Engineer: How does a small helical binder grip a surface where greasy side chains lie beside polar backbone groups and an acidic residue? That is the problem at this site on a response regulator from Flavobacteriaceae.

Target sequence: MANRLHVVLADDDDDDRMIFEDAFNQVRIGHTLDMVDDGYALMQYLENATEFPDIIFLDLNMPGKSGKECLKEIRADPKFREVAVAIYSTSASATDLEDTFIAGANIYVKKPSDFLELKKILAHILSISKLYVTDGLNRNNFMMSFLEGPKVRTPKSAIVLPLDIPPDVRLN

Starting minibinder: SEELRAKAEEIVERLRGFIQAQKDPEPIMAALRQRVDRVVRENPGIDAEALARTAFRLAMELIEQ

Predicted starting complex, target first:
């Protein structure tokens, strides 16, 4: 059986959703992506879900209900304790990093400016998530695989070395 | 509280070498997340946000050294 991941993107920017979907579809067939365009829609999606997502990519700057508000609500509800949350933001200010860490985010991703970099980031994150699902590891160990990887780097230093897509993720 | 701070200090001390070698906040945040979550799970009455805040700030202080 293919190791299928269920991914949700919450982002109010139409262009960012389109770019993310394009990158996601080029990374690997067999994973599913659902997208919502605001925080209220995200929370409704979760309350109505029959199967919870494996990972949510969460934009911080959504009008109405912000990403930080969604994160707090997700972490306050025991139903969603095992859902991974990757912050997906245009900036990585010290305040946003601290606030989202305190609220319970698993990963912080600064939105890349380059489409190839976005594909590499998605390939990396989905590869790590797939390993946990395949091996039966719970979400609490997700971050340890990220840290123990031989080349654990944030995207902000990726410009120095142009890299190919990881070997376990092929793009046509 | 004194107990909460002691637990935060233990978390950060176990990661001292990683924190000082890594320096980038995002991987450090990930390492802290796992250990903070474990302490919260093992101590159900603990203030999870206060623990996370204290651990995060202690780790950032180590980066600055």

Analyst: It has to cover the nonpolar patch without leaving polar groups buried and unpaired. All structures and binding effects here are predictions from modelled interfaces, not measurements. Positions up to 65 refer to the binder, and higher numbers to the target.

Engineer: The first candidate is A30Y, in helix 2, where alanine grazes target N106, M143, F146 and L147. What happens?

Analyst: It is computed to be about neutral, so the starting design remains the current lead. The binder shifts, with tyrosine meeting target F142 while Q34 leaves M144. The gain and loss may cancel.

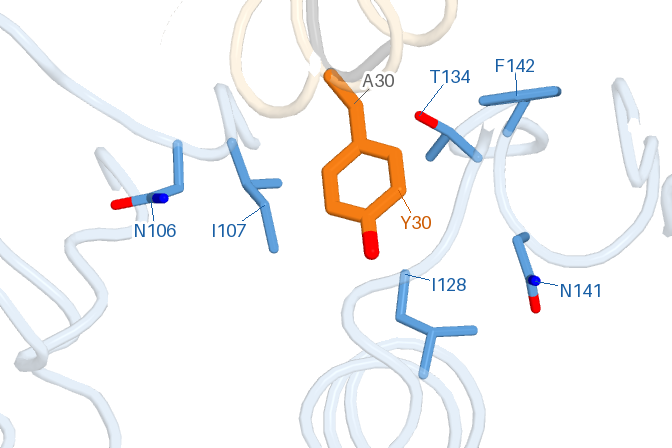
A30Y near target N106, I107 and F142, with the old side chain gray, the new one orange and target residues blue. Here and below, any dashes link polar atoms that lie close in one sampled model; the text follows the consensus of the predictions, so the two can differ.

Engineer: What about R33K? This helix 2 arginine hydrogen-bonds to the backbone of target F101 and A105 and lies against F101 and G104.

Analyst: The swap is computed to be unfavorable, and no reliable pose emerges. Lysine keeps the charge, so arginine's broad, hydrogen-bonding guanidinium group is probably what matters.

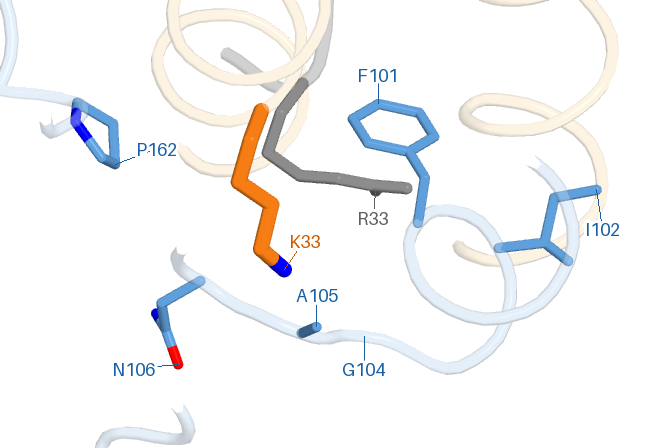
R33K with target F101, G104 and A105.

Engineer: And A30K, at the alanine skimming target N106, M143, F146 and L147?

Analyst: That is computed to be unfavorable, with the binder's placement uncertain. Since the larger tyrosine is tolerated, charge near nonpolar residues is a likelier problem than size.

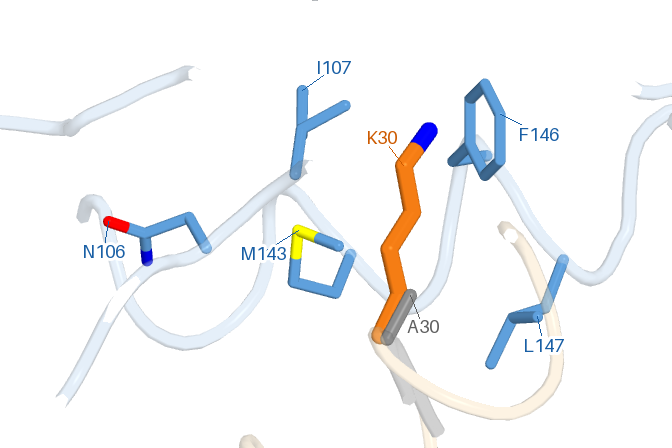
A30K beside target M143, F146 and L147.

Engineer: D37L replaces a helix 2 aspartate that just reaches target N140.

Analyst: Leucine is computed to be unfavorable and gives no dependable pose. The spot may prefer a polar group, though so faint a contact explains little.

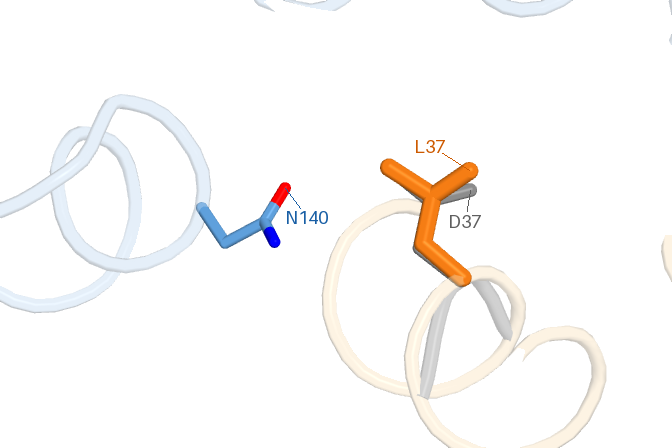
D37L with target N140.

Engineer: Next come P27I, R33T and F56L together. P27 brushes target L147, R33 bonds to the target backbone, and F56 in helix 3 covers L97, E98 and F101.

Analyst: The combination is computed to be unfavorable, with no settled pose. Threonine lacks arginine's reach and leucine offers less surface than phenylalanine, but the effects cannot be separated.

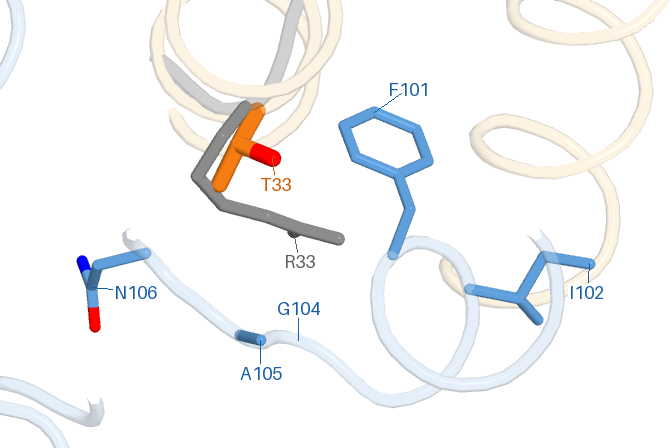
R33T near target F101, G104 and A105.

Engineer: How about A21E, M29F and Q34E? A21 in helix 1 has no lasting contact. In helix 2, M29 rests on target F101, A105 and Y108, and Q34 on M144.

Analyst: This candidate is computed to be strongly favorable and becomes the current lead. F29 keeps methionine's partners and adds target L97, T100, N106 and I107. E21 stays free, and E34 only grazes R139. The binder shifts, losing E26's contact with L97 and R33's bond to A105. A rigid ring filling the patch is a plausible explanation, although three mutations share this result.

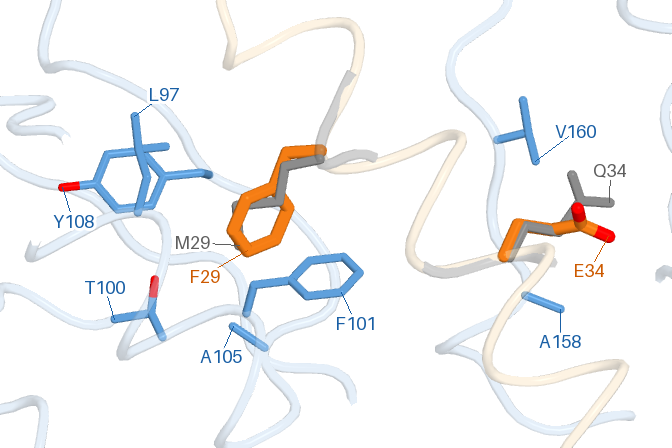
M29F and Q34E with target L97, T100, F101, A105 and Y108.

Engineer: Then R35W, D37N and A52V? R35 has no regular partner, D37 now brushes target N106, and A52 in helix 3 sits against F101.

Analyst: Together they are computed to be strongly unfavorable, and the binder cannot be placed with confidence. Branched valine may crowd F101, but either other mutation could contribute.

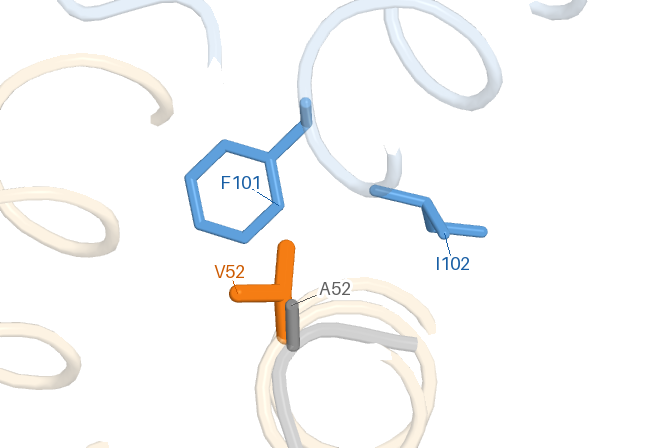
A52V beside target F101 and I102.

Engineer: Consider L15V, R33M and E34F. L15 in helix 1 makes no steady contact, and E34 grazes target R139. R33 bonds to the F101 backbone and lies along F101, G104, A105 and N106.

Analyst: The set is computed to be unfavorable. The binder docks differently, with V15 on target F101, F34 on I165 and P166, and M33 disengaged. Methionine cannot donate arginine's hydrogen bond, which may help explain the move.

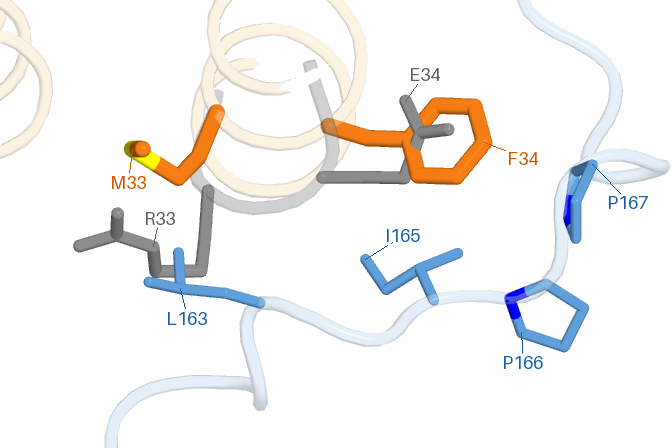
E34F and R33M with target L163, I165, P166 and P167.

Engineer: What does P27K do? That helix 2 proline now only skims target D164.

Analyst: It is computed to be favorable and is carried into the current lead. Lysine finds no steady partner, but the binder shifts so that A30 meets target F146, A31 meets L147 and E34 meets M143. P25 leaves L97, and R57 loses its packing against E98. The benefit seems indirect, perhaps because removing proline lets helix 2 settle differently.

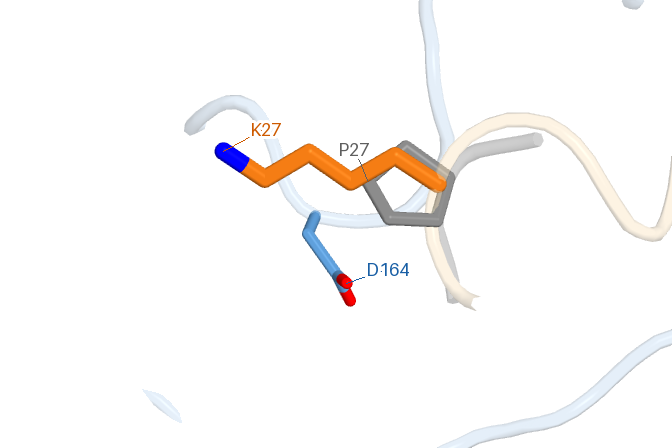
P27K with target D164.

Engineer: Now F29Y, R33Y and R41H. F29 fills the patch around target F101 and Y108, R33 bonds to the F101 backbone, and R41 in helix 2 hydrogen-bonds to N140.

Analyst: These are computed to be strongly unfavorable. The binder adopts another pose, in which none of the new residues holds the target. Burying a hydroxyl at 29 or losing arginine's bond at 33 could each be costly.

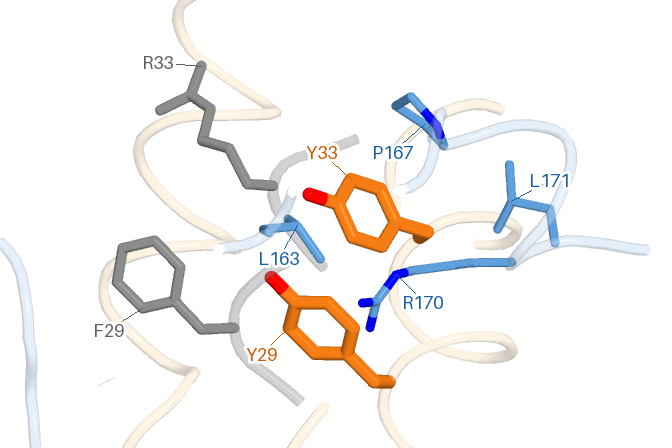
F29Y and R33Y with target L163, P167, R170 and L171.

Engineer: What of A31I, V36W and R53M? In helix 2, A31 touches target L147 and V36 touches F101. In helix 3, R53 leans on I102.

Analyst: That trio is computed to be strongly unfavorable, leaving no trustworthy pose. Enlarging two small contact residues may hold the surfaces apart, though no single cause is isolated.

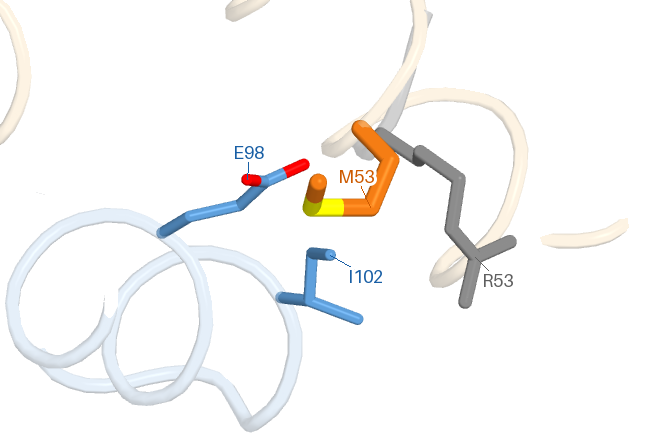
R53M near target E98 and I102.

Engineer: And F18L, F29R and A31S? F18 in helix 1 has no consistent contact, F29 occupies the patch around target F101, and A31 meets L147.

Analyst: The result is computed to be strongly unfavorable. R29 hydrogen-bonds to target T100 and the L97 backbone, while S31 stays on L147. The shifted binder also gains hydrogen bonds from D24 to H124 and between the A30 and N106 backbones. Those bonds may not repay the cost of stripping water from arginine's charge.

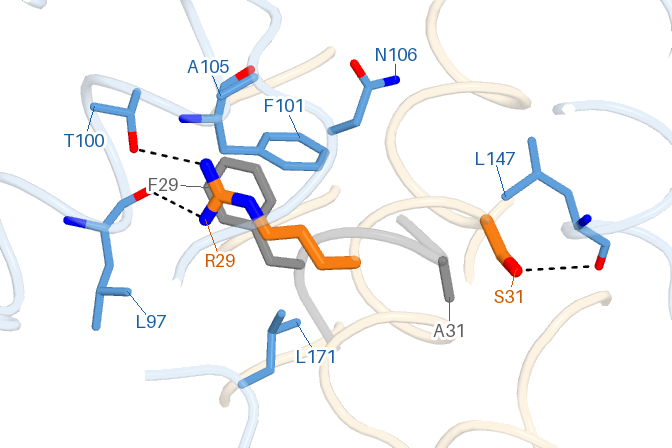
F29R and A31S with target L97, T100, F101 and L147.

Engineer: R41M changes the arginine that touches and hydrogen-bonds to target N140. Does it matter?

Analyst: It is computed to be roughly neutral, and the current lead keeps arginine. M41 has no stable contact, and E34 slips off target M144 as the binder shifts. The N140 bond appears dispensable, possibly because water substitutes for it.

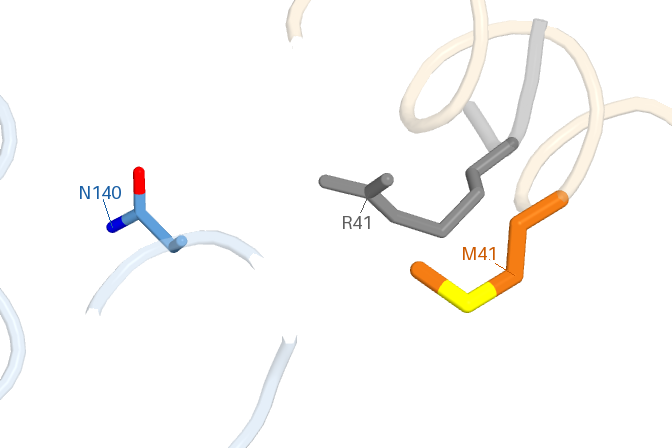
R41M with target N140.

Engineer: How does L32M fare, at a helix 2 leucine resting on target F101?

Analyst: Methionine is computed to be unfavorable, although it still reaches F101. R33 trades contact with target A105 for N106, R57 regains packing on E98, and R41 loses its N140 bond. Leucine's less flexible, branched shape may fit the ring better.

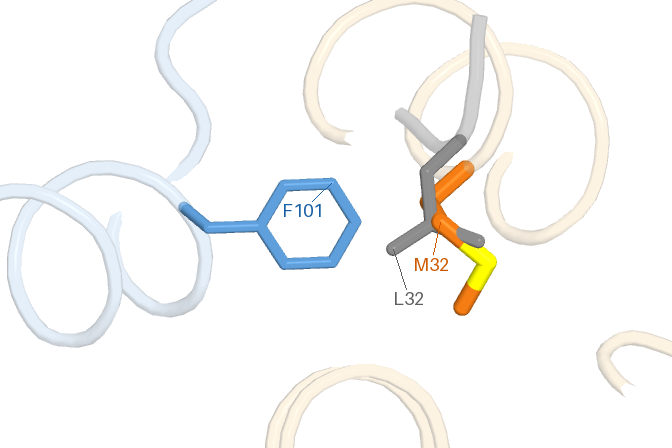
L32M beside target F101.

Engineer: Take K27V, F29M and A30S. K27 has no fixed partner, F29 spans the patch from target L97 to Y108, and A30 touches F146.

Analyst: This group is computed to be strongly unfavorable. M29 retains only target F101, A105 and Y108, and V27 stays free. In the shifted pose, S30 meets V160, A31 leaves L147, and R33 regains its A105 bond. Thinner nonpolar packing is a likely cause.

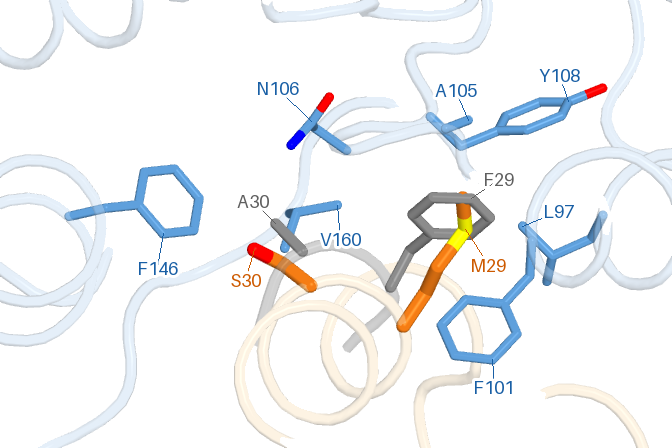
F29M and A30S with target F101, A105, Y108, F146 and V160.

Engineer: What about E49W? The glutamate lies in helix 3, against target I102.

Analyst: Tryptophan there is computed to be strongly unfavorable, and the docking becomes uncertain. The ring may be too bulky, even beside a nonpolar partner, but there are no contacts to confirm that.

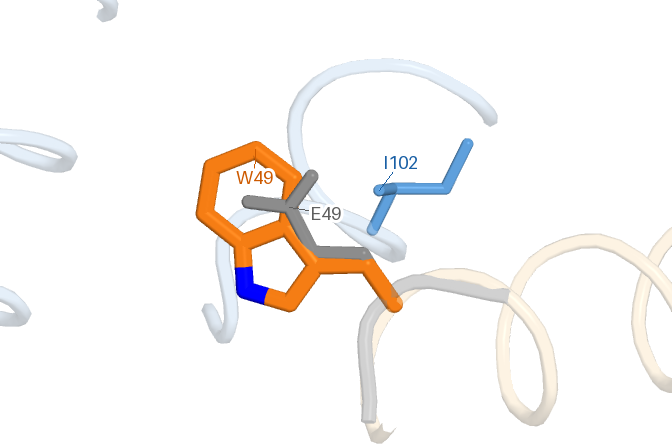
E49W with target I102.

Engineer: And A31E, where alanine sits against target L147?

Analyst: The mutation is computed to be unfavorable. E31 has no lasting contact, and the shifted binder loses A30's contact with target F146, E34's with M143 and R41's bond to N140. A carboxylate probably suits this greasy stretch poorly.

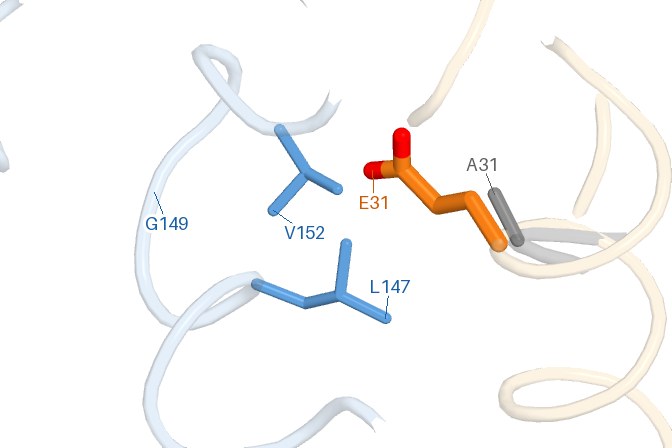
A31E near target L147, G149 and V152.

Engineer: What happens with Q22M, F29M and E34Q? Q22 in helix 1 has no steady partner, F29 covers the patch around target F101, and E34 lies on M143 and M144.

Analyst: They are computed to be strongly unfavorable. M22 stays free, M29 reaches only target F101, A105 and Y108, and Q34 keeps only M144. The binder shifts, bringing F18 onto L147 and taking A30 off F146. Methionine again covers less than phenylalanine, which points to position 29 without isolating it.

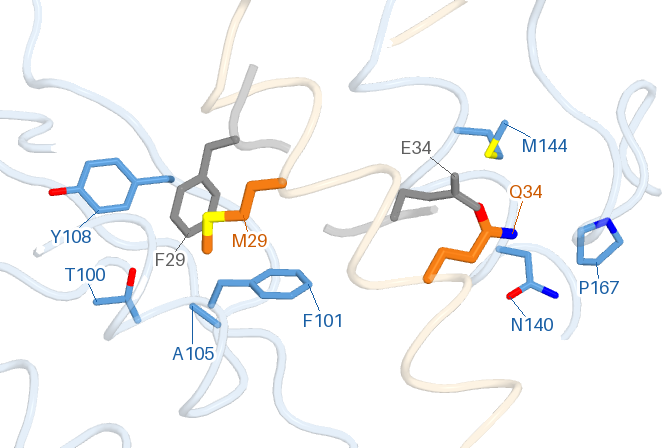
F29M and E34Q with target F101, A105, Y108 and M144.

Engineer: Which design comes out best overall?

Analyst: The one carrying A21E, P27K, M29F and Q34E. It is computed to be far more favorable than the start, and its interface is predicted with confidence.

Final sequence: SEELRAKAEEIVERLRGFIQEQKDPEKIFAALRERVDRVVRENPGIDAEALARTAFRLAMELIEQ

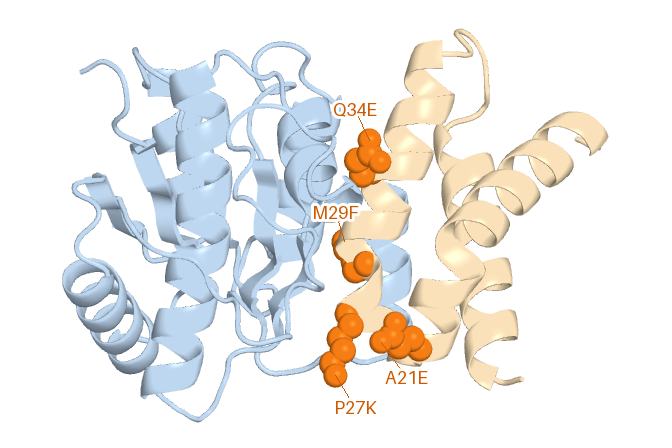
The final complex, with the target pale blue, the binder pale orange and side chains that differ from the start as orange spheres.

Engineer: So what does this target want from a binder?

Analyst: The predictions favor nonpolar packing around target F101, supplied by binder F29, L32, V36, A52 and F56. Phenylalanine looks best at 29, though it never changes alone, and leucine is preferred to methionine at 32. At 33 they favor arginine, which hydrogen-bonds to the target backbone and which lysine does not replace.

Around that core, small A30 and A31 meet target F146 and L147, E34 lies on M143 and M144, E49 and R53 rest on I102, and R57 forms a salt bridge with E98. Lysine is favored over proline at 27, while tyrosine at 30 and methionine at 41 are tolerated in the designs where they appear.

The predictions argue against lysine at 30, glutamate at 31, leucine at 37 and tryptophan at 49. Less directly, they also disfavor polar groups at 29 and extra bulk at the small positions beside target F101.